Reading the Interface of a Minibinder for an Asp23/Gls24 Family Protein

The surface this binder covers consists of an exposed strand, a neighboring helix and the loops around them. It belongs to an Asp23/Gls24 family envelope stress response protein, and the binder is an 86-residue minibinder.

Target sequence: MSSDAAPAPDAAEAIASATLAVAGVSALHAGVVGEVATYLPGRRVNGVRLRDDSCEVHIVLEWGSPVVATADDVRTAIEPLVDVPVHVTVEDVAGPGDTL

Starting binder sequence: SNRVIIKRKIMDFLFGPAIKIAANTDSEEIKREAAELYAALQKEFKAYKNPDNPDEVIIPEKSNADEIVRKQKELKKRVKELKAAQ

Predicted starting complex, target first:
Amino acid sequence: MSSDAAPAPDAAEAIASATLAVAGVSALHAGVVGEVATYLPGRRVNGVRLRDDSCEVHIVLEWGSPVVATADDVRTAIEPLVDVPVHVTVEDVAGPGDTL
Amino acid sequence: SNRVIIKRKIMDFLFGPAIKIAANTDSEEIKREAAELYAALQKEFKAYKNPDNPDEVIIPEKSNADEIVRKQKELKKRVKELKAAQ
């Protein structure tokens, strides 16, 4: 057993961590009804859905962040972690609060 | 292939500033530039509408959307500066 062949939990959690580390990402987003998640024994990773032919990541952007560039940065950060195409969906933007 | 998908409600945030810039300036050059950026952004997103899900836009790798938004922010700053100089 090696880290390269680790169970789905390692991949999904690594993907979530890499996504949250990207400047301009406020949070992961589980979809409107919670449909975007990776389910593991006793827990789940929101906003990451691993399919046979793609990796879906759904995010909330920080207010004021460039939309396309930030999503592309997420895609780039995830590409080395998977061997399938990466689909990044921008679900929402965190509100500005009292800044604009 | 890789995809960047944007939900339609985010498009509303992208379009709103161009309308406000045009409404808040007497500069015909800035009004024209804002209108051109608004039309360019609408055309780009309309061209990439997801036919299977009308609430989504699939953004091509070489989209100009962020540059258009950046230019809108610069125009907004110029309008504020003109008003402060009055």
């Amino acid at each position: 057993m090696s880290s390269d062949a680790a169970p789905a939990p390692d991949a999904a959690e690594a993907i979530a961590s890499a996504t949250l580390a990207v400047a301009g990402v406020s949070a992961l987003h589980a979809g409107v009804v919670g449909e975007v998640a990776t389910y593991l024994p006793g827990r789940r990773v929101n906003g990451v859905r691993l399919r046979d032919d793609s990796c879906e990541v759904h995010i909330v952007l920080e207010w004021g962040s460039p939309v396309v560039a930030t999503a592309d940065d997420v895609r780039t950060a995830i590409e080395p972690l998977v061997d399938v195409p990466v689909h990044v969906t921008v679900e929402d933007v965190a509100g500005p609060g009292d800044t604009l | 292939s890789n995809r960047v998908i944007i939900k339609r409600k985010i498009m509303d945030f992208l379009f709103g500033p161009a309308i406000k810039i045009a409404a808040n300036t007497d500069s015909e050059e800035i009004k024209r530039e804002a209108a051109e950026l608004y039309a360019a952004l609408q055309k780009e997103f309309k061209a990439y509408k997801n036919p299977d899900n009308p609430d989504e836009v699939i953004i091509p790798e070489k989209s100009n959307a962020d540059e258009i938004v950046r230019k809108q922010k610069e125009l907004k700053k110029r309008v504020k500066e003109l008003k402060a100089a009055q």

Every structure here is modeled, and every verdict on binding is a prediction drawn from those models, with nothing measured. Each trial edits the best design so far, called the template, and is compared with it.

Q: What does I5->R do in the binder's first strand?

A: The variant is expected to be a weaker binder. Binder I5 pairs its backbone with target V88 and V90 and rests against T89. With arginine, the model cannot place the binder reliably, perhaps because branched isoleucine better supports a strand.

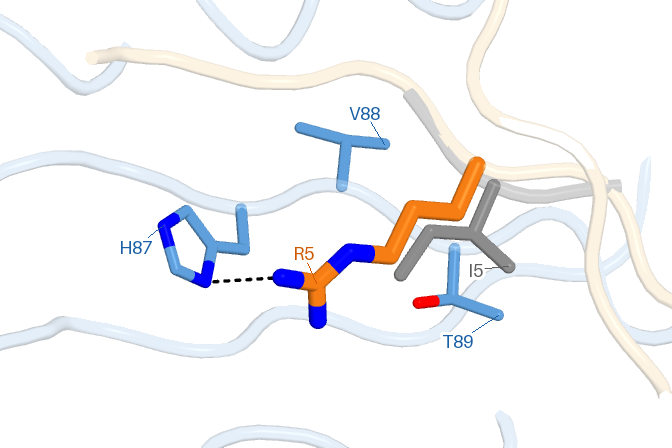
I5->R near target H87, V88 and T89, with the old side chain gray, the new one orange and target residues blue. These views use one predicted model apiece and draw its polar contacts as dashes; the text goes by what most predictions agree on, which may be fewer bonds.

Q: How does I59->L fare in the second strand?

A: Predicted binding stays about the same, so the template keeps isoleucine. Binder I59 leans on target V68, which leucine only grazes. Elsewhere, binder F13, L14 and K73 gain contacts with target V93, V67 and G64, respectively, to no net benefit.

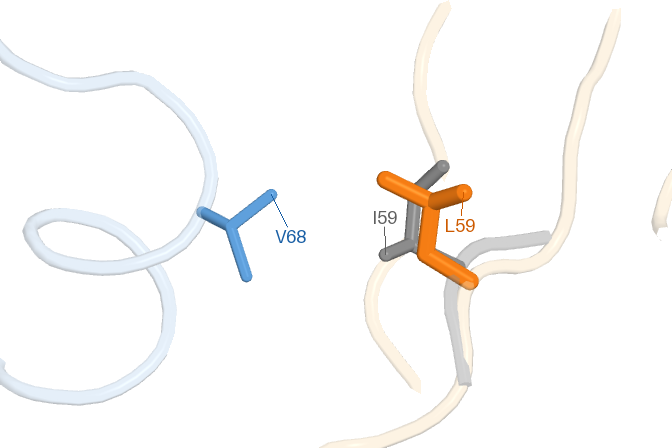
I59->L beside target V68.

Q: What about I6->E, back in the first strand?

A: This is expected to be a far weaker binder. Binder I6 lies against target V67 and V90, and the glutamate variant has no dependable modeled position. Burying a charge between two valines is probably costly.

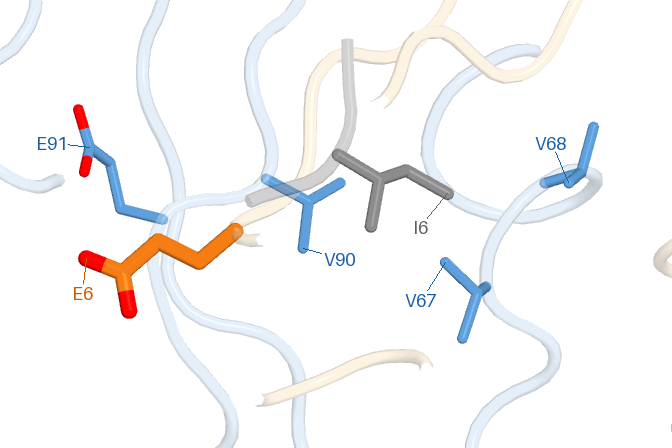
I6->E, with the variant laid onto the template's pose, near target V67, V68, V90 and E91.

Q: What happens with I5->Y and D66->N together?

A: A weaker binder is expected, and its placement is uncertain. In the template, I5 pairs with the target strand, while binder D66 hydrogen-bonds to the backbone of target V67, V68 and A69. A negative charge suits the exposed amides at the start of a helix, but either edit could be responsible.

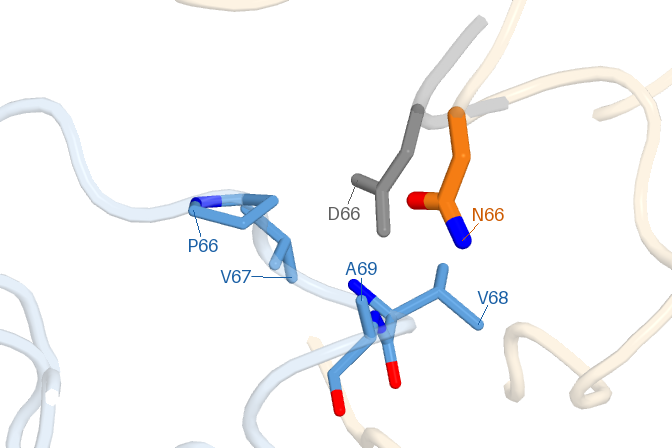
D66->N, with the variant laid onto the template's pose, beside target P66, V67, V68 and A69.

Q: Where does K7->H leave the design?

A: It is expected to be a weaker binder. Binder K7 touches target T89, pairs with the V90 backbone and forms a salt bridge with E91. The variant yields no trustworthy arrangement; histidine, shorter and mostly neutral, may be a poorer partner for that glutamate.

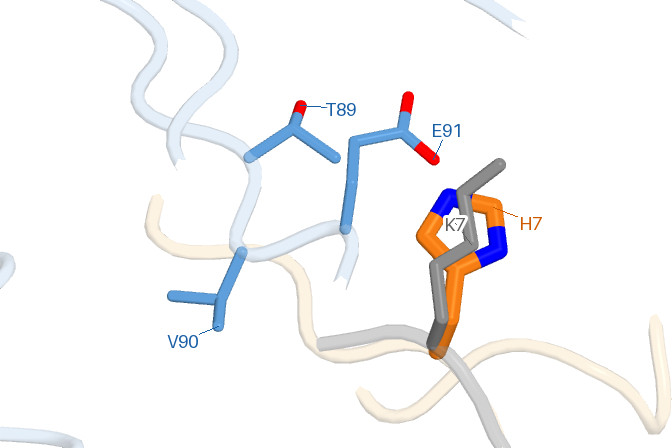
K7->H near target T89, V90 and E91.

Q: What comes of I10->V in the first helix?

A: The variant is expected to be a stronger binder and becomes the template. Valine touches target V90, E91, D92 and V93, just as isoleucine does. Binder F13, L14 and K73 gain the same contacts as in the neutral I59->L trial, so contacts alone do not explain the improvement. The smaller side chain may simply fit more comfortably.

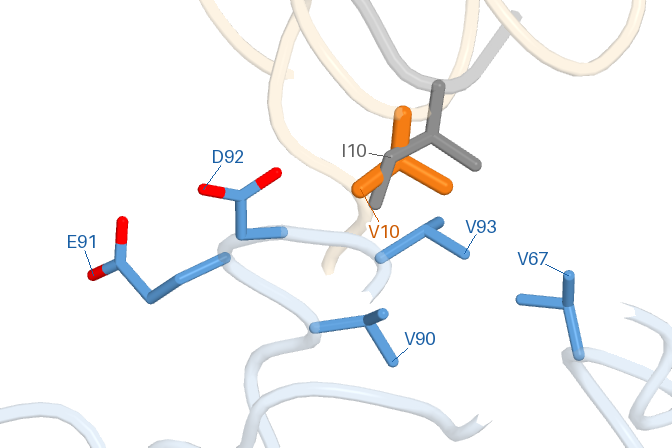
I10->V among target V67, V90, E91, D92 and V93.

Q: And R3->Y, in the first strand?

A: A stronger binder is expected, and the edit is carried forward. Binder R3 pairs its backbone with target V86 and V88 and touches H87. Tyrosine trades that pairing for a backbone hydrogen bond to target R75, and both touches and hydrogen-bonds to H87. Binder V4 gains target V68, while binder S1 and N2 each lose a hydrogen bond. An aromatic ring with a hydroxyl plausibly suits the histidine.

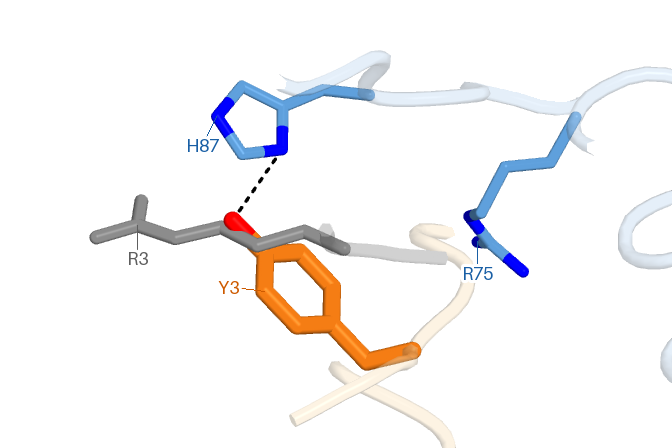
R3->Y beside target R75 and H87.

Q: How does K7->S compare with the template?

A: It is expected to be a weaker binder. Serine keeps the pairing with target V90 and hydrogen-bonds to the E91 backbone, but gives up the salt bridge and the T89 contact. Together with histidine, it suggests that lysine's reach, its charge or both matter here.

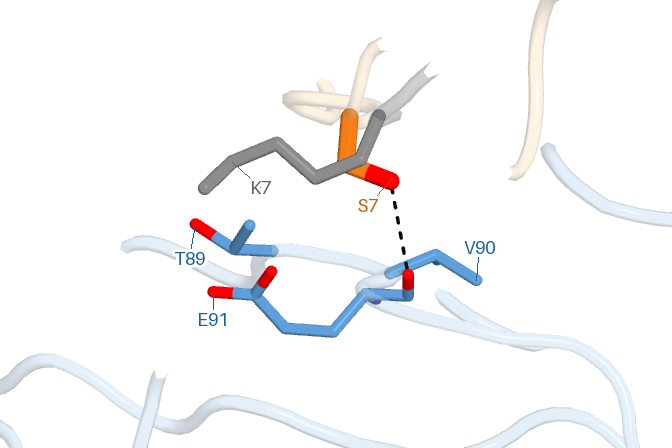
K7->S near target T89, V90 and E91.

Q: What is the effect of V4->L?

A: The result is expected to be a far weaker binder. Both side chains touch target V68 and A71, but other contacts rearrange. Binder Y3 loses its bond to target R75 and binder K76 loses target L100, although binder N2 and Y3 gain other hydrogen bonds. The larger leucine may nudge the binder out of its seat.

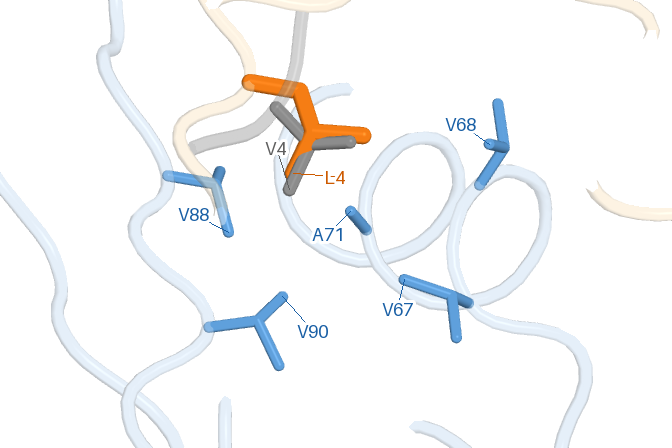
V4->L among target V67, V68, A71, V88 and V90.

Q: What follows from pairing P17->V with K76->E?

A: This is expected to be a far stronger binder, and both edits enter the template. Valine, like proline, touches target W63, and it may make the binder's first helix more regular. Binder K76 has a salt bridge to target D98 and contacts with T99 and L100; glutamate keeps L100 and turns to W63, touching it and forming a hydrogen bond. Binder V69 and Q72 also reach that tryptophan, and binder K80 meets target T99. Enclosing the large ring probably helps, though neither edit can be credited alone.

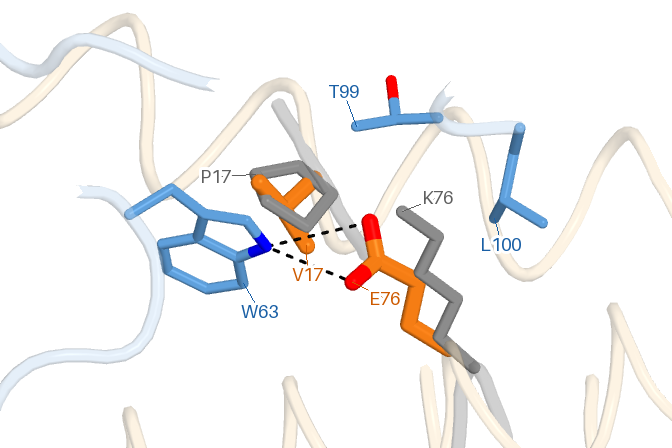
K76->E and P17->V, with the old binder laid onto the new pose, near target W63, T99 and L100.

Q: What does I6->V do?

A: Little change in binding is expected, and I6 stays. Isoleucine rests on target V90, whereas valine only brushes V67 and V90. Unlike glutamate, a smaller nonpolar residue seems tolerated. Binder K7 also loses its salt bridge to target E91, so that bridge may not be lysine's whole contribution.

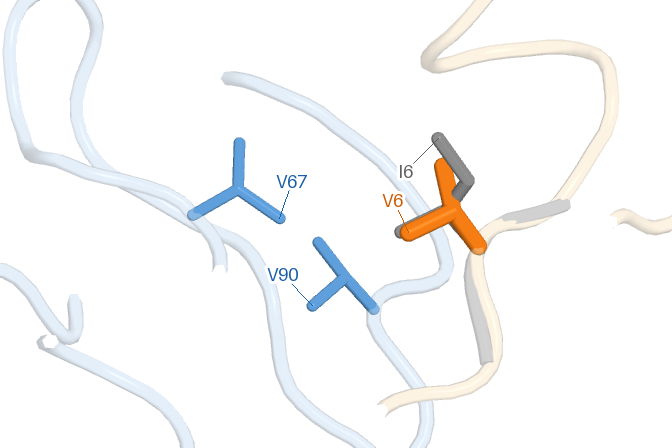
I6->V beside target V67 and V90.

Q: How do A34->V and S63->D fare together?

A: They are expected to make a far weaker binder. Binder position 34 has no lasting target contact either way, and serine and aspartate alike only skim target V68. Binder V4 loses target V68 and V88, and binder I6 shifts from target V90 to V67. The strand's packing seems disturbed, but the contacts do not reveal by which edit.

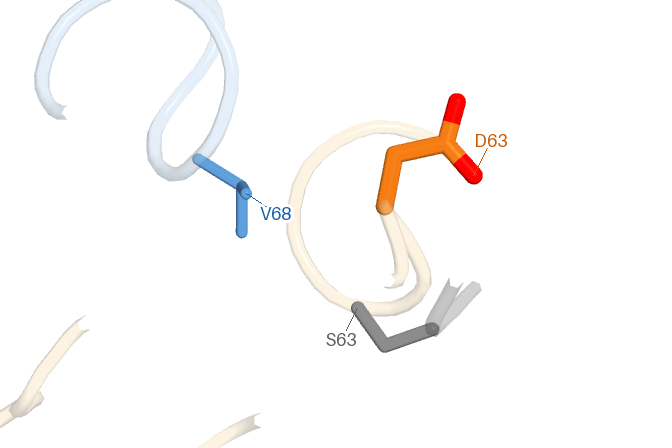
S63->D beside target V68.

Q: What about N2->F with V69->F?

A: The variant is expected to be a weaker binder. Binder F2 keeps target R75 and adds V68, A71 and D72, while binder F69 leaves target W63 and G64 for V67. Binder Y3, I6 and I21 lose contacts with target R75, V90 and L100, respectively. The added bulk may displace useful packing, though the two effects cannot be separated.

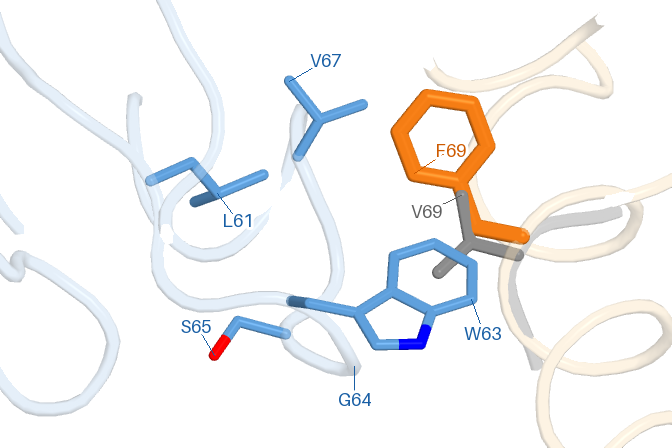
V69->F near target L61, W63, G64, S65 and V67.

Q: Where does E76->M lead?

A: Binding is expected to be about equal, so the template keeps glutamate. Methionine still lies against target W63 and L100 but lacks the hydrogen bond, and binder I21 and V69 each lose a contact. Packing may therefore matter more than charge here.

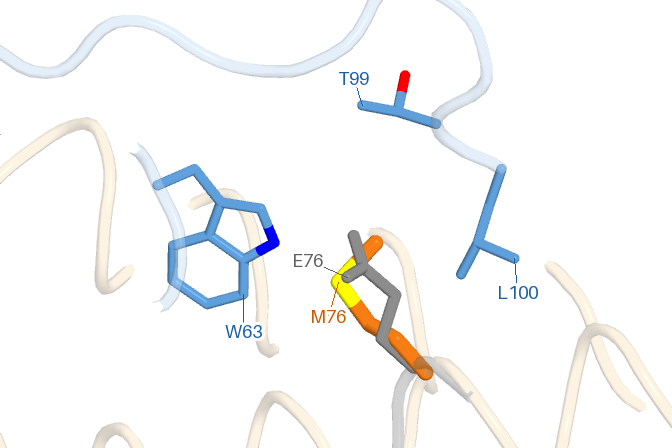
E76->M near target W63, T99 and L100.

Q: What happens with F13->R and E61->T?

A: A weaker binder is expected. Binder F13 presses on target W63 and V93; arginine keeps W63 but meets V93 through a hydrogen bond to its backbone. Binder T61 removes a like-charge approach to target D72 and touches V68 and D72, while binder V4, I6 and L14 each lose a nonpolar contact. Lost packing may outweigh the electrostatic relief, but neither edit is tested alone.

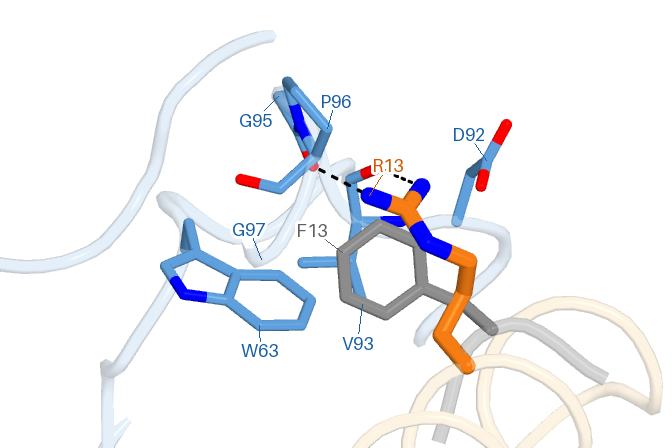
F13->R near target W63, D92, V93 and G95 through G97.

Q: What does S63->W do in the binder's loop?

A: It is expected to give a far weaker binder. The new tryptophan settles against target V68, which serine hardly reaches, and binder I6 gains target V67. However, binder V4 loses target V88 and binder I21 loses target L100. Both replacements tried here are larger than serine, hinting at limited room, although aspartate comes with a second edit.

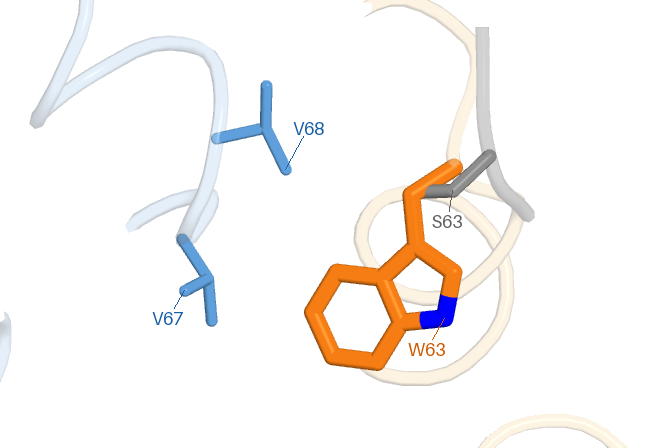
Binder S63->W beside target V67 and V68.

The best design overall carries R3->Y, I10->V, P17->V and K76->E, and is expected to be a far stronger binder than the start.

Final binder sequence: SNYVIIKRKVMDFLFGVAIKIAANTDSEEIKREAAELYAALQKEFKAYKNPDNPDEVIIPEKSNADEIVRKQKELEKRVKELKAAQ

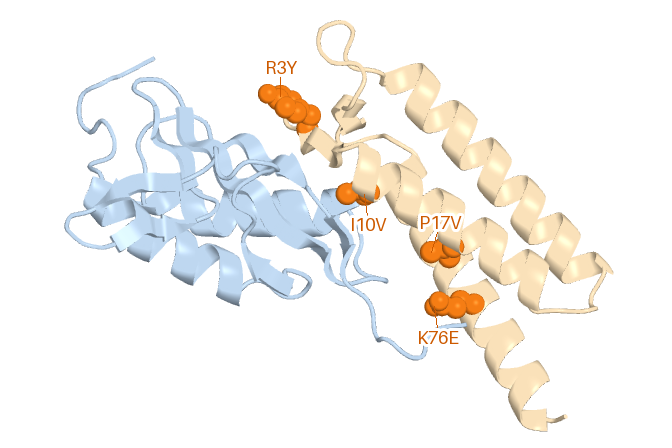
The final complex, with the target pale blue, the binder pale orange and side chains that differ from the start as orange spheres.

For this target, the predictions favor a binder strand that pairs with target V88 and V90 through binder I5 and K7. Along it, they favor tyrosine at 3 beside target H87, compact valine at 4, isoleucine or valine at 6, and lysine at 7 facing target E91. Valine suits binder position 10, and the best design retains binder K9 opposite target D92 and binder D66 at the start of the target helix.

They also favor surrounding target W63 with binder F13, L14, V17, V69 and Q72, plus glutamate or methionine at 76, which reaches target L100 too. On the binder, they argue against leucine at 4, arginine at 5, a negative charge at 6, shorter uncharged residues at 7 and bulk at 63, even when an edit adds a contact of its own.